Client: The target is a putative two-component system response regulatory protein from the Microgenomates group: MNNMKICPKVLIVEDDKLIAKAMSIQFKSANFKVKIAKNGDEALDILNKWVPSAVILDILMPEKDGFEVLTEIKKTEKLKGMPVLIASNLNQEKDVLKGIKLSAAEFFVKSNMDLQEIVRKTLYYIKMSDHGRKSLEV

The starting nanobody, numbered sequentially along its chain, is: QVQLVESGGGLVQAGGSLRLSCAASGFTFSSYTVAWYRQAPGKEREWVAAIFPYGGTTKYADSVKGRFTISRDNAKNTVYLQMNSLKPEDTAVYYCYVASRNHYWGQGTQVTVSA

Consultant: Every structure and outcome here is computed, not measured, and each effect comes from comparing predicted interfaces.

Client: Could F52L/A99P cost the binder some of its predicted grip on the target?

Consultant: Yes, the predicted grip loosens. The changes put a smaller leucine in CDR2 and a rigid proline in CDR3. Neither this mutant nor the start docks reliably, so the comparison is uncertain and contacts cannot explain it. The start remains the template, meaning the best design so far.

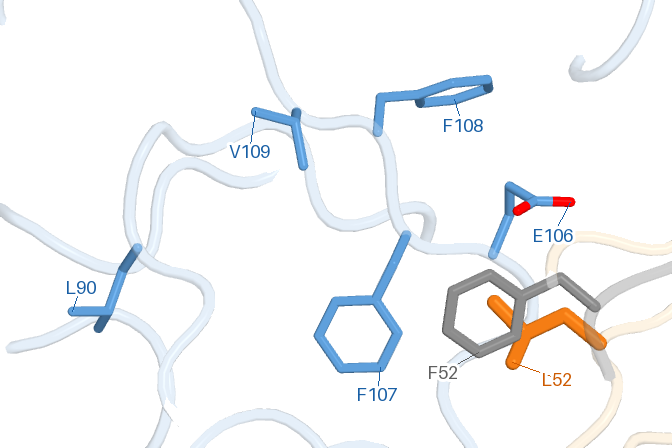
F52L near target Glu106, Phe107 and Phe108, with old side chains gray, new ones orange and target residues blue. Only one of the repeated predictions is pictured each time, with dashes for its possible hydrogen bonds; the text follows the consensus of the predictions, so the two can differ.

Client: Would S31R/K59H be a gain or a loss for predicted binding?

Consultant: A gain, and a credible docking appears where there was none. In CDR2, His59 hydrogen-bonds to target Asn91 and the Phe107 backbone, and rests against Val96 and Phe107. Its ring can offer both polar atoms and a flat face. In CDR1, Arg31 bonds to the backbone of target Met128, though near the like-charged Arg133. Either change may be responsible, and both enter the template.

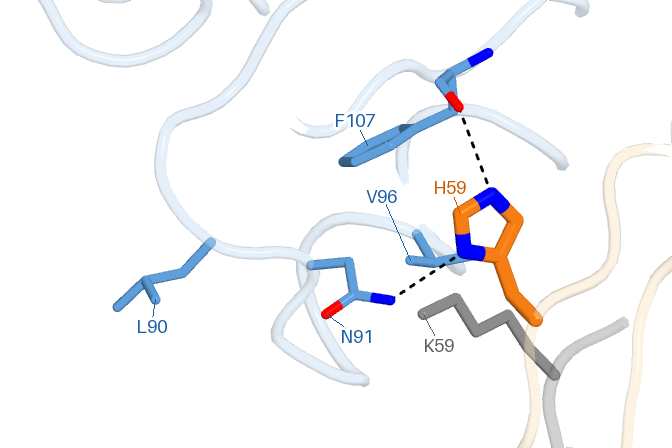
K59H with target Asn91, Val96 and Phe107.

Client: Is the F29L/T57N mutant predicted to bind more strongly or more weakly?

Consultant: More strongly, so both changes stay. In CDR2, Thr57 hydrogen-bonds to target Lys121, whereas Asn57 bonds to Glu106 and the Phe107 backbone. An amide, both donor and acceptor, plausibly suits this exposed strand. Binder Tyr54 also gains a hydrogen bond and packing with target Glu117, and binder Arg101 is no longer near the like-charged target Lys80. Position 29 in CDR1 has no lasting contact either way, though it could act indirectly.

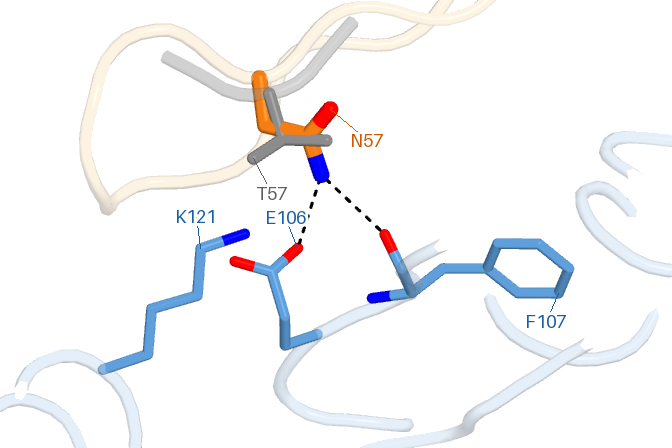
T57N with target Glu106, Phe107 and Lys121.

Client: Characterise the predicted outcome of F52I/N57R.

Consultant: Greatly impaired binding, with no dependable docking. In the template, Phe52 lies along target Ala105, Glu106 and Phe107, and Asn57 bonds to the same stretch. Branched isoleucine may fit worse than a flat ring, and arginine may be too long there, despite its attraction to glutamate. The template stands.

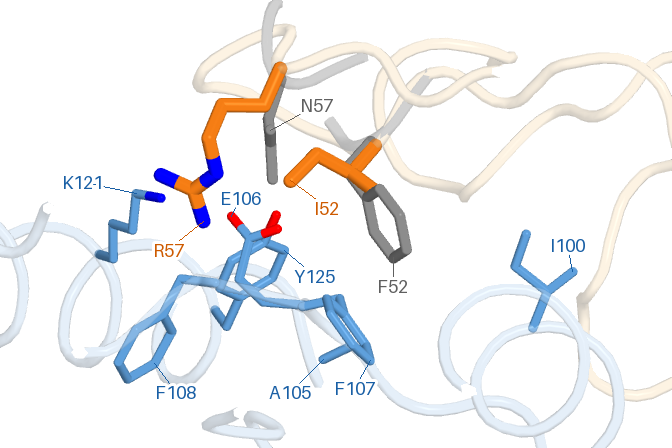
F52I/N57R laid onto the earlier design's pose, with target Ala105, Glu106 and Phe107.

Client: Could A50V/H59R weaken the modelled hold?

Consultant: Yes, the modelled hold weakens sharply, and the placement becomes unreliable. The template's Ala50, in CDR2, sits against target Ile100, where valine might be crowded. Arginine may also fail to reproduce the bond from His59 to target Asn91 and its fit against Val96. Neither change is kept.

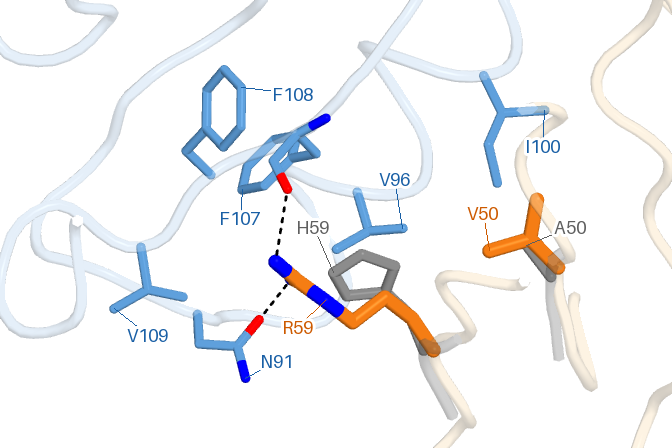
A50V/H59R with target Asn91, Val96, Ile100 and Phe107.

Client: Do the predictions make F52Y/A99G a gain or a loss?

Consultant: A gain, and this becomes the template. Tyr52 covers target Ala105, Glu106 and Phe107 just as Phe52 does, with no hydrogen bond evident for its hydroxyl. Gly99 in CDR3 gives up alanine's faint contact with target Ile100 and Ser103, while binder Pro53 gains contact with target Tyr124. The loops may settle better, but the contacts do not reveal which change matters.

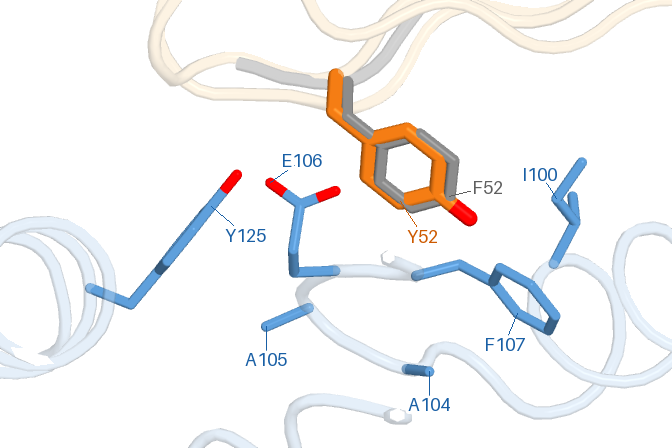
F52Y with target Ala105, Glu106 and Phe107.

Client: Pick the word for the predicted binding of P53N/Y54K: stronger or weaker?

Consultant: Weaker, by a wide margin, and no trustworthy complex forms. The template's Pro53, in CDR2, nestles against target Tyr124 and Tyr125. Tyr54 stretches along that helix, touching Glu117, Arg120, Lys121 and both tyrosines. It hydrogen-bonds to Glu117 and, through its own backbone, to Tyr125. The mutant removes both rings and brings a positive charge toward Arg120 and Lys121, any of which could hurt. The template is unchanged.

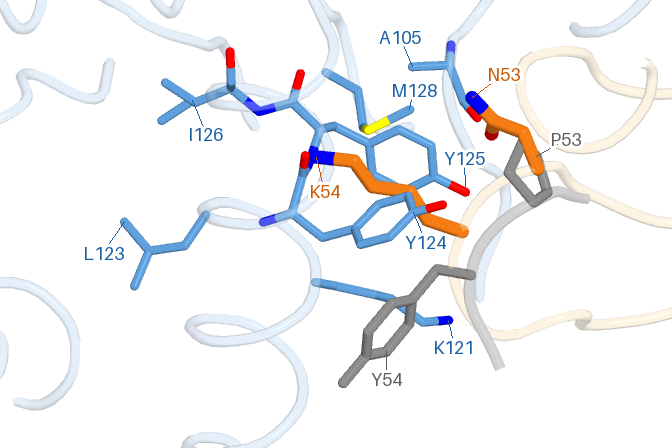
P53N/Y54K laid onto the earlier design's pose, with target Lys121, Tyr124 and Tyr125.

Client: How would you describe the computed outcome of P53L/Y54F/N57S?

Consultant: Severely impaired binding, without a convincing docking, so all three are dropped. Phenylalanine keeps the ring but lacks the hydroxyl to bond with target Glu117. Leucine removes proline's restraint on the loop, and serine may be too short to bridge target Glu106 and Phe107. Their separate effects are unknown.

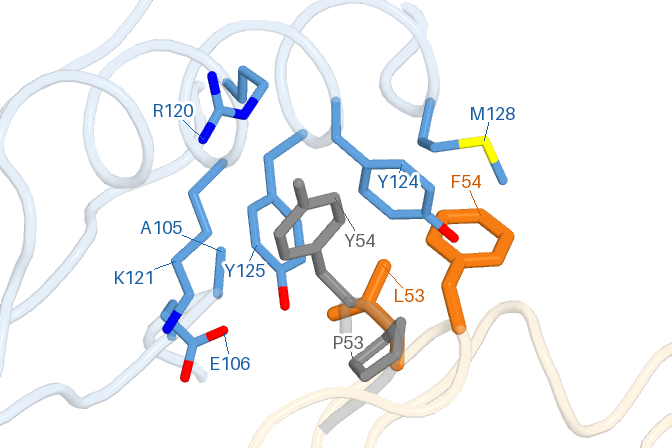
P53L/Y54F laid onto the earlier design's pose, with target Arg120, Lys121, Tyr124 and Tyr125.

Client: Could S30L/N57A cost the binder some of its expected grip?

Consultant: Yes, the expected grip loosens greatly, and the docking turns uncertain. Ser30 in CDR1 only grazes target Tyr124, while Asn57 bonds to Glu106 and the Phe107 backbone, which alanine's side chain cannot do. I suspect that loss, although a bulky Leu30 could also interfere. We keep the template.

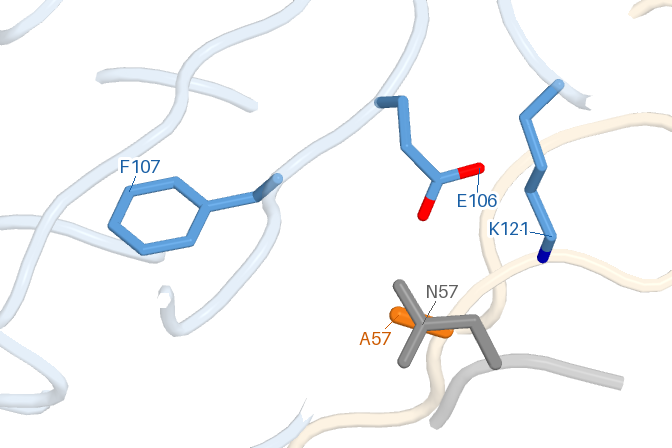
N57A with target Glu106, Phe107 and Lys121.

Client: Would R31D/Y32N/R101N be a gain or a loss in modelled binding?

Consultant: A gain, and all three carry forward. Asp31 still leans on target Met128. It loses arginine's hydrogen bond to that residue's backbone, but also the like-charge encounter with target Arg133, which may be a worthwhile trade. Positions 32 in CDR1 and 101 in CDR3 make no persistent contact before or after, yet their contribution cannot be excluded.

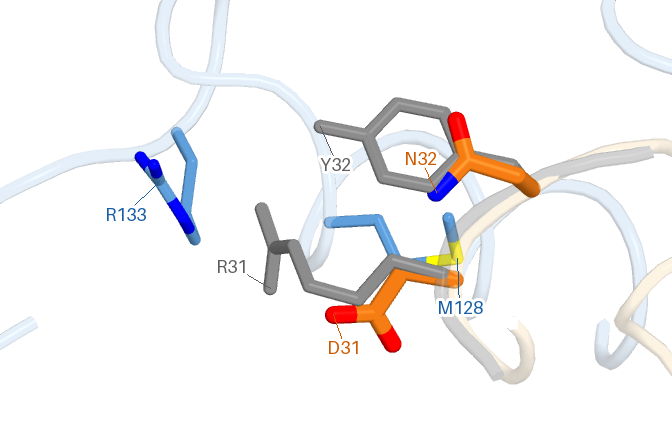
R31D/Y32N with target Met128 and Arg133.

Client: Is Y54D/Y97V predicted to be stronger or weaker?

Consultant: Much weaker, with no reliable placement, so the template stays. Aspartate cannot cover the target helix as Tyr54 does, and it may repel Glu117. In CDR3, Tyr97 rests on target Ile100, which the shorter valine may not reach. Losing either aromatic surface could account for the drop.

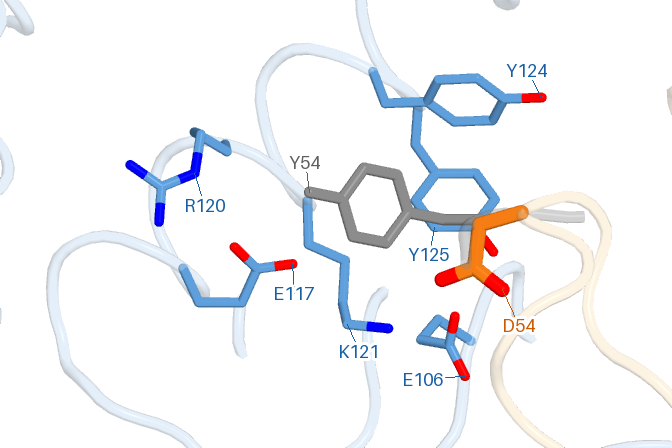
Y54D laid onto the earlier design's pose, with target Glu117, Arg120, Lys121 and Tyr124.

Client: Characterise the predicted binding of Y52F/H59K.

Consultant: Heavily impaired, although this return to two starting residues still docks. Lys59 touches target Val96 and Phe107 but lacks histidine's hydrogen bonds to Asn91 and the Phe107 backbone. Phe52 keeps target Glu106 and Phe107 but loses Ala105. This suggests that packing alone is insufficient at 59, though the change at 52 may share the blame. Both are discarded.

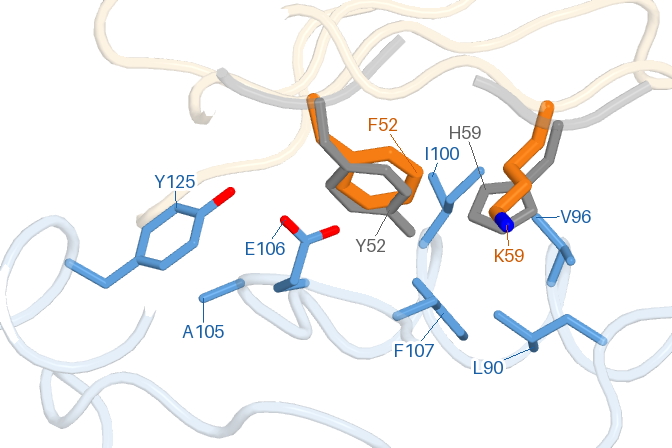
Y52F/H59K with target Val96, Ala105, Glu106 and Phe107.

Client: Could Y52F/P53S loosen the predicted grip?

Consultant: Yes, the predicted grip loosens a great deal, and the template is retained. Phe52 keeps the same partners as Tyr52. Ser53 still touches target Tyr124 and gains a hydrogen bond to Tyr125, but loses proline's packing against Tyr125 and Met128. Nonpolar fit and loop rigidity may be worth more than that bond. However, this mutant and the previous one share Y52F, so the missing hydroxyl could matter too.

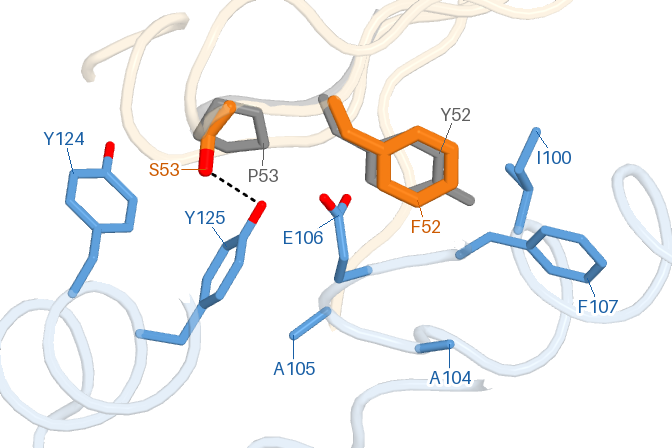
Y52F/P53S with target Glu106, Phe107, Tyr124 and Tyr125.

Client: Is D31F/S100T a computed gain or loss for binding?

Consultant: A loss, so neither change is adopted. Phe31 touches target Met128 as Asp31 does, and Thr100 in CDR3 keeps serine's backbone hydrogen bond to target Ser103. These unchanged contacts leave the decline unexplained.

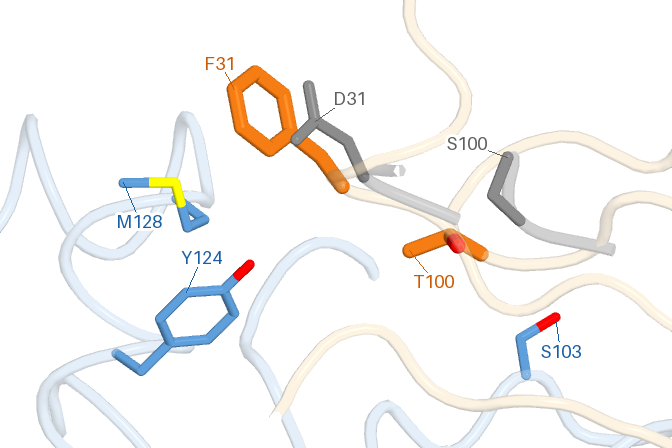
D31F/S100T with target Ser103, Tyr124 and Met128.

Client: Stronger or weaker, what is the prediction for Y52Q/P53F?

Consultant: Far weaker, and the docking is no longer credible. Glutamine removes the ring lying along target Ala105, Glu106 and Phe107. Phenylalanine may be too bulky where Pro53 meets target Tyr124, Tyr125 and Met128. The template stays as it is.

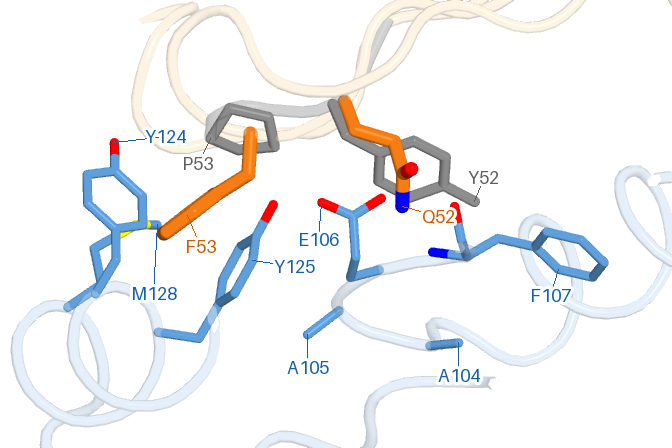
Y52Q/P53F laid onto the earlier design's pose, with target Phe107, Tyr124, Tyr125 and Met128.

Client: Which design comes out best overall?

Consultant: The one carrying F29L/S31D/Y32N/F52Y/T57N/K59H/A99G/R101N. Its predicted binding is far better than the start's, though the modelled interface is only moderately confident. Its sequence is: QVQLVESGGGLVQAGGSLRLSCAASGFTLSDNTVAWYRQAPGKEREWVAAIYPYGGNTHYADSVKGRFTISRDNAKNTVYLQMNSLKPEDTAVYYCYVGSNNHYWGQGTQVTVSA

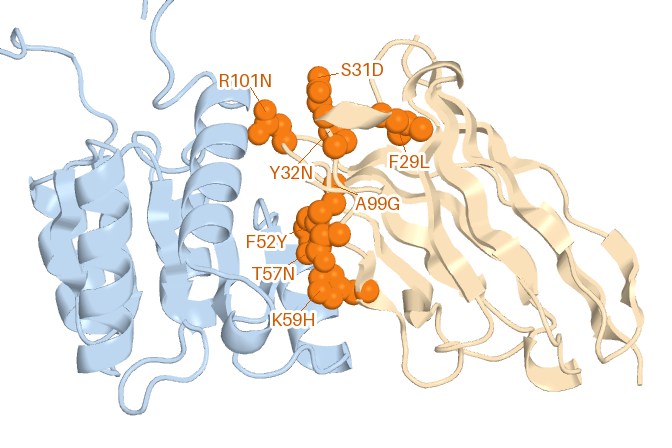
The whole final complex, with the target pale blue, the binder pale orange and side chains that differ from the start as orange spheres.

Client: What does this target want from a binder?

Consultant: The predictions favor an interface centered on CDR2. They prefer an aromatic ring at 52, apparently tyrosine, along target residues 105 to 107. Compact Pro53 fits against target Tyr124, Tyr125 and Met128, and Tyr54 spans the same helix and bonds to Glu117. Asn57 and His59 supply hydrogen bonds to target Glu106, Asn91 and the Phe107 backbone.

Around that core, the binder's framework residues Tyr37 and Trp47, with Tyr97 in CDR3, cover the target's hydrophobic patch of Val96, Leu97 and Ile100. Binder Asp31 touches target Met128, and binder Ser100 bonds through its backbone to target Ser103.

The predictions disfavor mutants that lose the ring at 52, replace Pro53 or Tyr54, remove the amide at 57, or put lysine or arginine at 59. A positive charge near target Arg133 also looks best avoided. Every mutant combines several changes, so these preferences for individual positions remain inferences.